The target is a flavin reductase from Micromonospora sp. HM134, possibly just one domain of it. Enzymes of this kind use a nicotinamide cofactor to reduce flavins. The binder is a nanobody, a single antibody domain that reaches its target mainly through three loops, CDR1 to CDR3. Numbering runs straight along each chain as shown, not by an antibody scheme.

Target sequence: MSGRHTPLRPIWLCRVDARPWPCGEAKLALLARYDGDRTGLVVLLARLSAEATEHLTQLDWVVRST
Starting binder sequence: QVQLVESGGGLVQAGGSLRLSCAASGRNLSLYLIGWFRQAQGKEREFVATIIWANGNPYYTNSVKGRFTISRDDATNTVYLQMNSLKPEDTAIYYCAALRMRRSGSGPPRYDYYYWGQGTQVTVSS

Predicted complex (target, then binder):
Amino acid sequence: MSGRHTPLRPIWLCRVDARPWPCGEAKLALLARYDGDRTGLVVLLARLSAEATEHLTQLDWVVRST
Amino acid sequence: QVQLVESGGGLVQAGGSLRLSCAASGRNLSLYLIGWFRQAQGKEREFVATIIWANGNPYYTNSVKGRFTISRDDATNTVYLQMNSLKPEDTAIYYCAALRMRRSGSGPPRYDYYYWGQGTQVTVSS
């Protein structure tokens, strides 16, 4: 079990396929891992989304200053 | 539209060095992350390094830190990957990739385009 589709912080690209995370494979893995625990998945995604938003907002600030 | 032209791959002895180049053509490169991914035979493609064009900040996967250096040259719109202390496990097809960060009035910025080069083979012999 190698090459998991996890996010590369702080740019939030998938380590494997370079698509914005979560990529399709990451979505499938999360759905499988949280089968029967929809509340847990929602809480996790909310926390990850907040982290990603913070990082990408900082990057946007950098690109806007140029 | 961004076009990417790769060069610099080849065969090198372990411990040696190569420099990969990715010449980018297009407008507003400051909106892009440009970097390198690699795929060894029988393995999944993996991130190697990227640089944020706007500020020159590099990011590396752990296995190449201290050995590889990514850089950009504003005059020629080229991204370089200097690969030093090469090991046989660095053998792979190396792909240049560019992603555009799109500014949106309705939330955080996101990536909405990506472009890939054709790949260049790097082979490290013992």

The site on the target has two faces. One is greasy: L8, P10, I11 and L13 near the start of the chain, with L56, L59 and V63 on a helix. The other is polar, with D60 and R64 on that same helix. In the starting binder, Y111 sits at the centre of the greasy face, L33, I52 and Y59 cover I11 and its surroundings, and R103 pairs with D60.

Each trial changes the best design so far, which we call the baseline. Structures and effects alike are computed from models and interface scores; nothing here is measured in the laboratory.

## Trial 1: Y111T + Y114R

Both mutations are in CDR3. Y111 packs against target residues I11, L13, P20 and L56, and its side chain hydrogen-bonds to the backbone of I11. Y114 only grazes target R19.

Computed against the baseline, Y111T + Y114R is negative for binding, so the baseline stays. The model places neither new side chain reliably. A likely reason is that threonine is too small to fill tyrosine's place, though the pair cannot be separated.

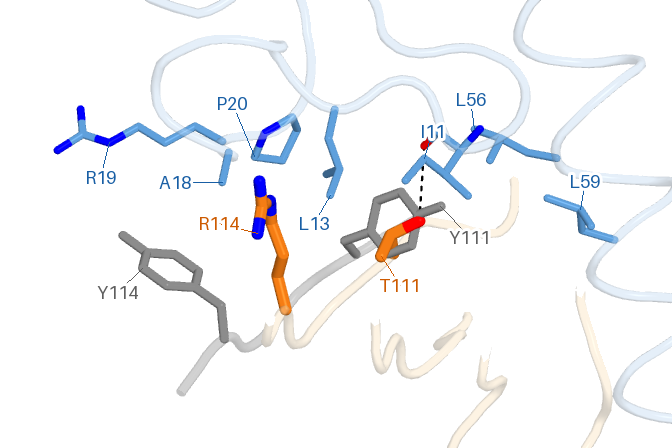
Y111T and Y114R near target residues I11, L13, A18, R19, P20, L56 and L59, with the old side chains gray, the new ones orange and the target blue. The close-ups each come from a single predicted structure, whose polar contacts are dashed; the description keeps to bonds found in a majority of the models.

## Trial 2: T50K

T50, in CDR2, makes only slight contact with target I11.

Within the binder, the T50K change is predicted to decrease affinity for the target. The baseline is kept. K50 has no dependable position in the model. Lysine's charge probably sits poorly beside a greasy isoleucine.

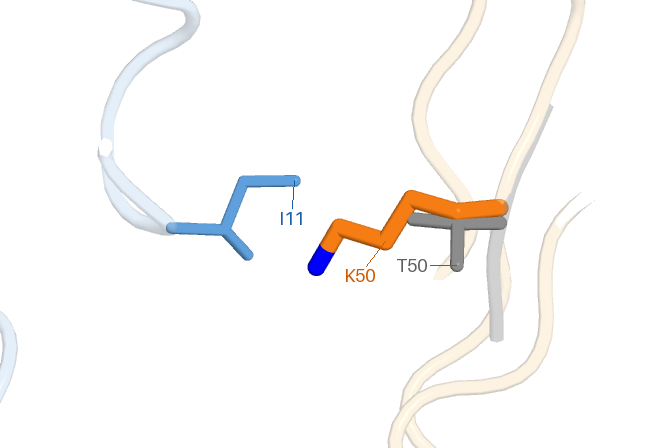
T50K near target residue I11.

## Trial 3: Y111R

Here Y111 changes alone. The tyrosine still has its packing on I11, L13, P20 and L56 and its hydrogen bond to the I11 backbone.

The binding outlook for Y111R is likely negative, and the baseline does not move. R111 cannot be placed with confidence. Arginine is long enough to reach the site, but its charge is probably costly among so many greasy neighbors.

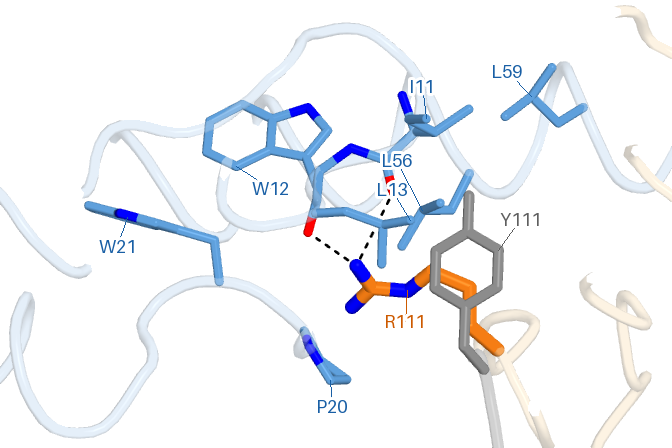
Y111R near target residues I11, W12, L13, P20, W21, L56 and L59.

## Trial 4: Y59W + Y111W

Two tyrosines become tryptophans. Y59, in CDR2, packs on target P10 and I11; Y111 has the contacts already described.

Against the target, the Y59W + Y111W binder is predicted to show about no change from the baseline, which is retained. W111 keeps the hydrogen bond to I11 and the packing on I11, L13 and L56, but loses P20. W59 trades I11 for target L59. Elsewhere, binder L33 loses I11 and A54 loses V63. Tryptophan, also aromatic and able to hydrogen-bond, seems to stand in for tyrosine with gains and losses roughly cancelling.

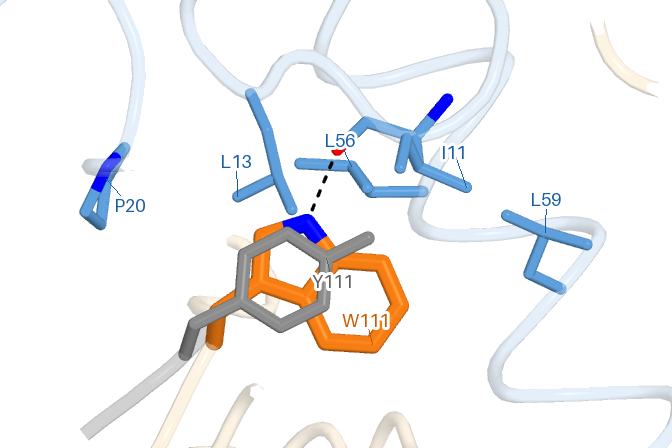
Y111W near target residues I11, L13, P20, L56 and L59.

## Trial 5: L99M + M101Y

Both positions are in CDR3. L99 packs on target L13, and M101 packs on target L59.

Computed against the baseline, L99M + M101Y is negative for binding and is not carried forward. Neither new side chain settles into a reliable position, so the contacts do not say which mutation matters more.

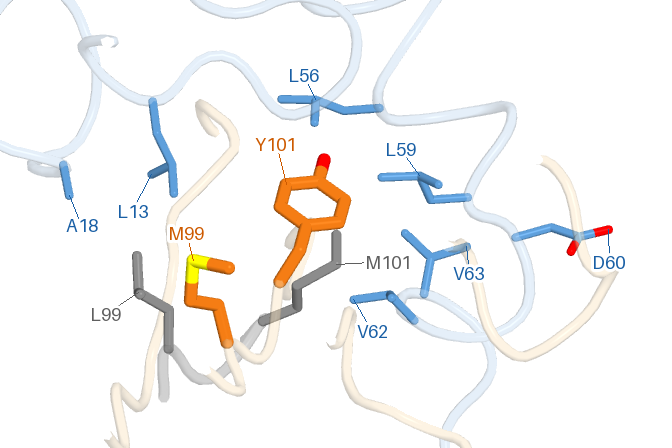
L99M and M101Y near target residues L13, A18, L56, L59, D60, V62 and V63.

## Trial 6: R103M

R103, in CDR3, forms a salt bridge with target D60.

Within the binder, the R103M change is predicted to decrease affinity for the target, and R103 remains. The model offers no firm placement for M103. Methionine carries no charge, so it cannot replace the salt bridge, which probably accounts for the loss.

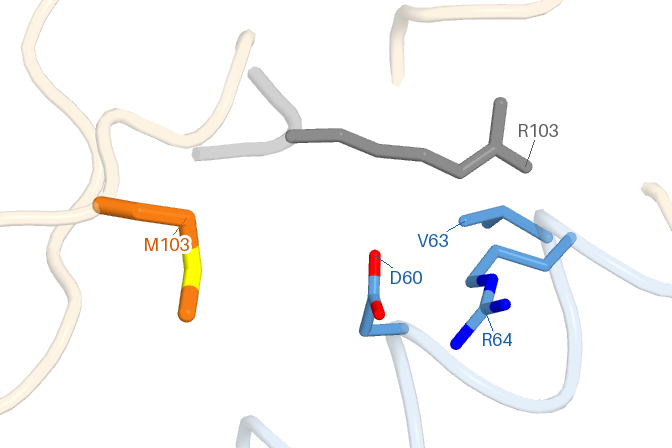
R103M, laid onto the earlier design's pose, near target residues D60, V63 and R64.

## Trial 7: Y111F

Phenylalanine is tyrosine without its hydroxyl group. The residue it replaces packs on I11, L13, P20 and L56 and hydrogen-bonds to the I11 backbone.

The binding outlook for Y111F is likely negative, so Y111 stays in the baseline. F111 has no well-defined pose. Since the ring is retained, the lost hydrogen bond is the likeliest cause.

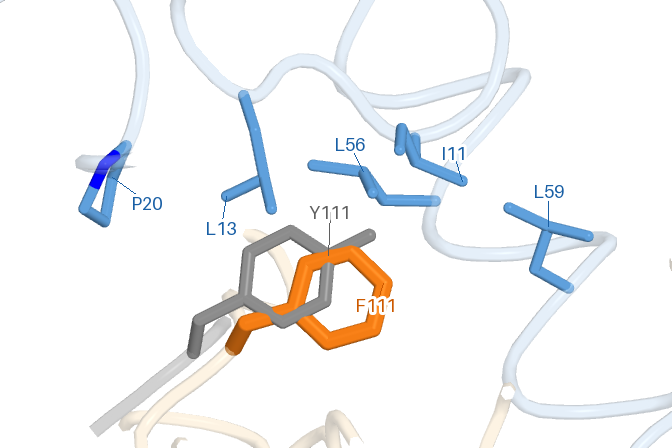
Y111F near target residues I11, L13, P20, L56 and L59.

## Trial 8: P109L

P109, in CDR3, packs on target L56, T57 and D60.

Against the target, the P109L binder is predicted to be a large improvement on the baseline, and L109 becomes part of the new one. L109 packs on L59, D60 and V63, and its backbone hydrogen-bonds with the backbone of L56. Nearby, binder F47 gains D17, P108 gains L56 and Y114 gains A18. Leucine probably helps by offering a flexible greasy side chain and a backbone freer to hydrogen-bond than proline's.

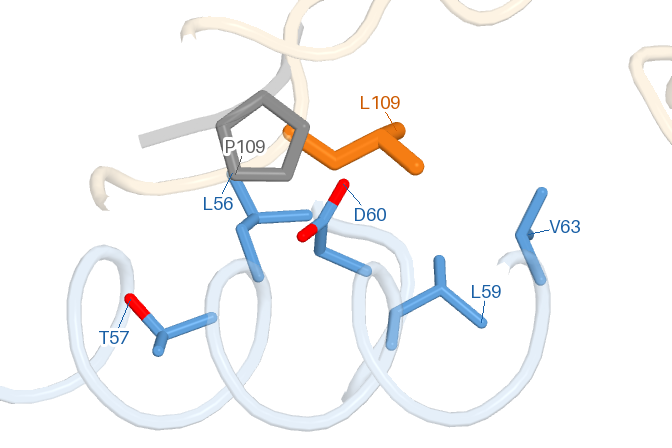
P109L near target residues L56, T57, L59, D60 and V63.

## Trial 9: Y111E

With L109 now in place, Y111 still has its hydrogen bond to I11 and its packing on I11, L13, P20 and L56.

Computed against the baseline, Y111E is strongly negative for binding; the baseline holds. No trustworthy position emerges for E111. A negative charge is probably a poor fit in this greasy setting.

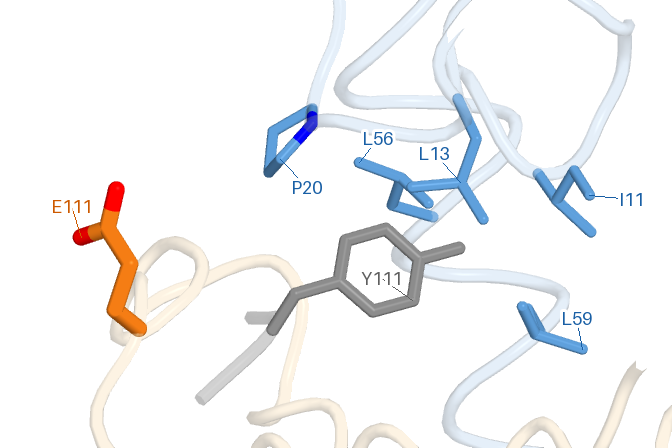
Y111E, laid onto the earlier design's pose, near target residues I11, L13, P20, L56 and L59.

## Trial 10: L99F + R103Y

L99 packs on target L13. R103 forms its salt bridge with D60 and packs on R64, whose like charge is also close by.

Within the binder, the L99F + R103Y change is predicted to decrease affinity greatly, so both original residues stay. F99 reaches L13 and A18, and Y103 packs on D60 and R64, but the binder shifts as a whole. Y114 gains P20 and W116 gains A18, while F47 loses its packing on D17 and A18 and its backbone hydrogen bond with V16. Tyrosine cannot form the salt bridge, a likely part of the cost, but the two mutations are not separated.

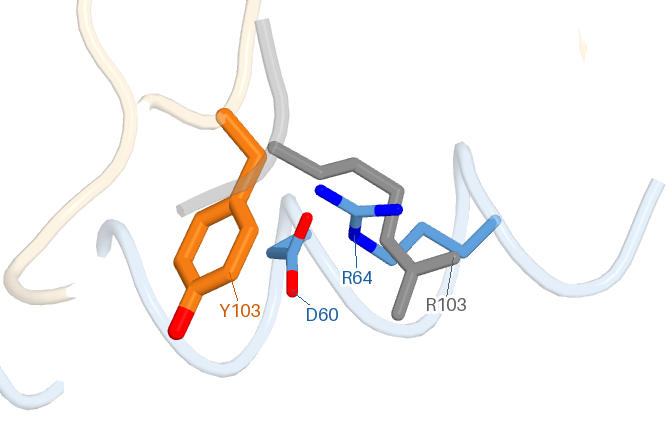
R103Y near target residues D60 and R64.

## Trial 11: N55T + Y111W

N55, in CDR2, packs on target V62. Y111 has its usual contacts.

The binding outlook for N55T + Y111W is likely very negative, and the baseline is unchanged. T55 hardly reaches V62. W111 keeps the I11 hydrogen bond and loses only P20, but the pose shifts: F47 loses D17, I52 loses I11 and R103 loses R64, while M101 gains L56 and D60 and L109 gains L56. Weaker packing at 55 may contribute, but the pair leaves the cause open.

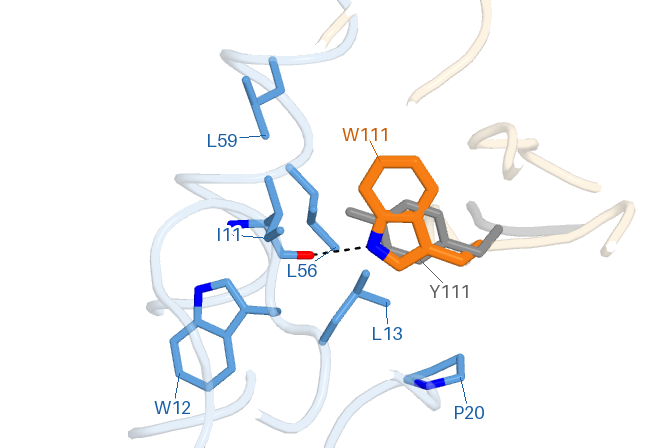
Y111W near target residues I11, W12, L13, P20, L56 and L59.

## Trial 12: Y111F

This mutation returns, now beside L109. Y111 holds the same hydrogen bond and packing as before.

Against the target, the Y111F binder is predicted to be a large regression from the baseline, which keeps its tyrosine. F111 again lacks a reliable pose. As before, the missing hydroxyl and its hydrogen bond are the probable reason.

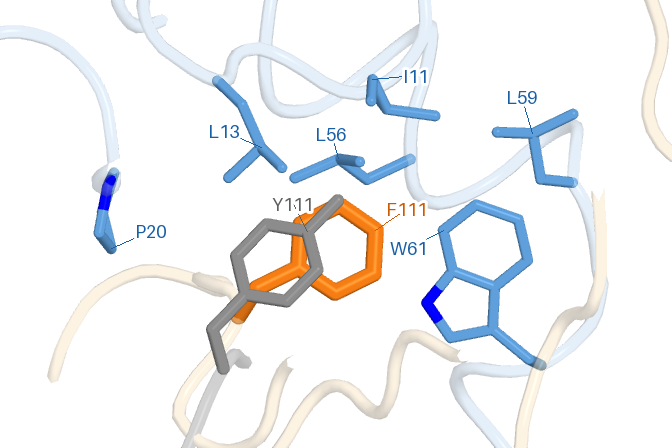
Y111F near target residues I11, L13, P20, L56, L59 and W61.

## Trial 13: I52R + L99T

I52, in CDR2, packs on target I11 and L59. L99 packs on target L13.

Computed against the baseline, I52R + L99T is strongly negative for binding, and neither mutation is kept. Both new side chains lack a confident position. Each swaps a greasy residue for a more polar one at a greasy contact, which probably hurts, in shares we cannot assign.

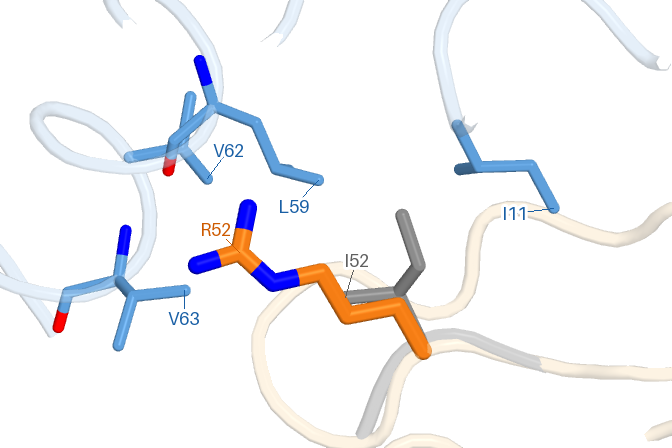
I52R, laid onto the earlier design's pose, near target residues I11, L59, V62 and V63.

## Trial 14: N28T

N28, in CDR1, has no lasting contact with the target.

Within the binder, the N28T change is predicted to leave affinity about the same, and N28 stays. T28 makes no steady contact either, so position 28 probably lies outside the working interface.

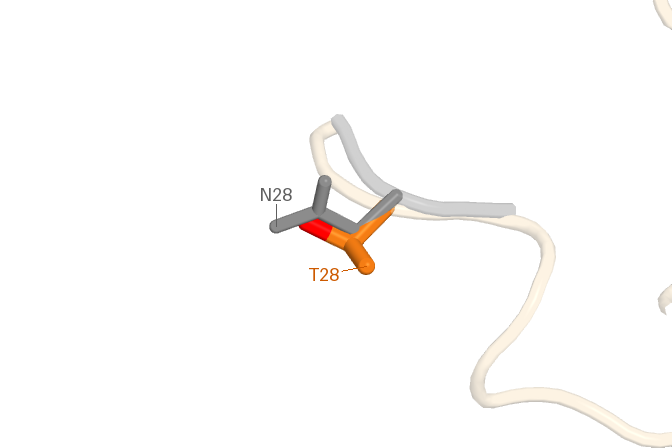
N28T, with no target residue close enough to be drawn.

## Trial 15: Y59G + L109F

Y59 packs on target P10 and I11. L109 packs on L59, D60 and V63 and shares a backbone hydrogen bond with L56.

The binding outlook for Y59G + L109F is likely very negative; the baseline stands. The model cannot settle either new residue. Glycine has no side chain to cover P10 and I11, and phenylalanine may be too bulky at 109, but the trial does not tell these effects apart.

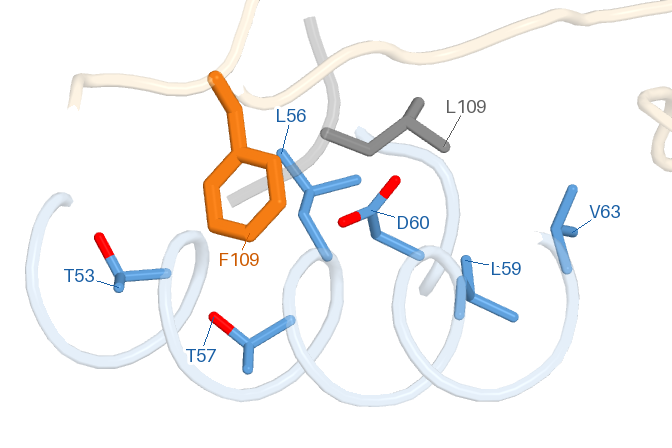
L109F near target residues T53, L56, T57, L59, D60 and V63.

## Trial 16: S30L + G107K

S30, in CDR1, lightly touches target V63 and T66. G107, in CDR3, lightly touches T57 and D60.

Against the target, the S30L + G107K binder is predicted to be a large regression from the baseline, so both mutations are dropped. Neither L30 nor K107 is placed reliably. Lysine's charge could in principle suit D60, yet no such pairing is seen, and the contacts do not explain the loss.

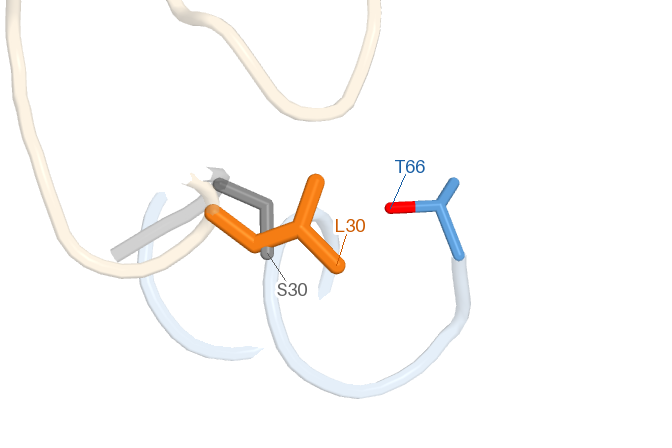
S30L near target residue T66.

## Trial 17: S30R

S30 is changed alone this time, from the same light contact with V63 and T66.

Computed against the baseline, S30R is negative for binding, and S30 is retained. R30 touches V63 and T66 just as lightly, and L109 even gains packing on L56. The contacts therefore leave the drop unexplained.

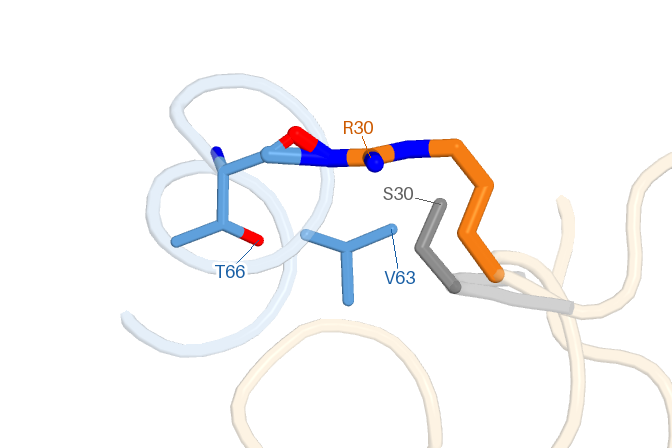
S30R near target residues V63 and T66.

## Trial 18: Y59F + L109V

Y59 packs on target P10 and I11. L109 packs on L59, D60 and V63, with its backbone hydrogen bond to L56.

Within the binder, the Y59F + L109V change is predicted to increase affinity for the target, and both mutations enter the baseline. F59 keeps P10 and I11 and adds L8. V109 keeps the backbone hydrogen bond, L59 and D60, gains L56 and gives up V63. Phenylalanine's greasier ring probably suits its neighbors, though the pair shares the credit.

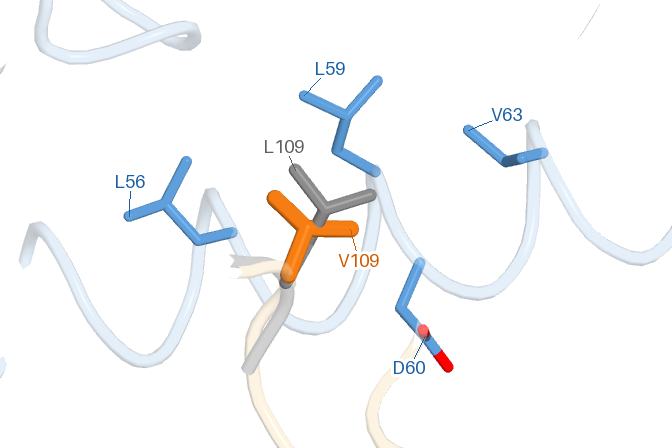
L109V near target residues L56, L59, D60 and V63.

## The final design

The design from trial 18 is the overall best. It differs from the start by Y59F and P109V, and is predicted to bind far better.

Final binder sequence: QVQLVESGGGLVQAGGSLRLSCAASGRNLSLYLIGWFRQAQGKEREFVATIIWANGNPFYTNSVKGRFTISRDDATNTVYLQMNSLKPEDTAIYYCAALRMRRSGSGPVRYDYYYWGQGTQVTVSS

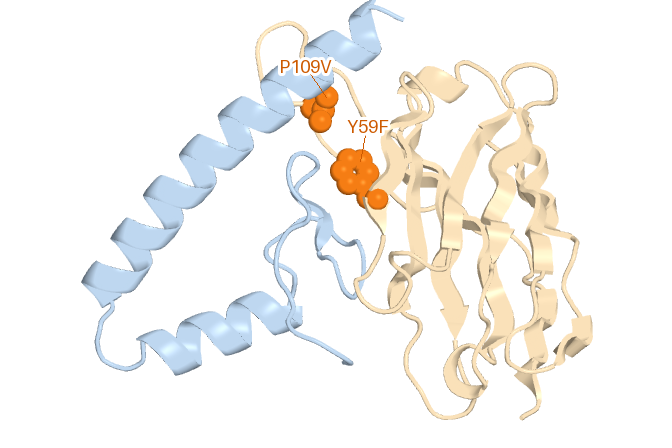
The whole final complex, with the target pale blue, the binder pale orange and the side chains that differ from the start shown as orange spheres.

## What this target wants from a binder

The predictions favor a greasy, well-fitted centre. Position 111 wants an aromatic side chain that can also hydrogen-bond to the I11 backbone. Tyrosine is the safest choice; tryptophan keeps that bond but was tried only alongside other mutations. Phenylalanine, arginine and glutamate are all predicted to be worse there.

Position 109 favors a compact greasy residue. Leucine clearly beats proline, and valine works well together with F59. Position 59 favors an aromatic ring over P10 and I11, with phenylalanine promising but not tested alone. L99, M101 and I52 are best left greasy, although their replacements came only in pairs.

On the polar side, R103 is worth keeping: methionine alone is predicted to be worse. Its salt bridge with D60 is the likely reason at first, but the final model shows R103 packing on V63 and R64 instead, so its role there is less certain.

Avoid putting charge against the greasy face, as at 50 or 111. Leave S30 alone, even though the contacts do not say why, and expect little from position 28, which does not touch the target.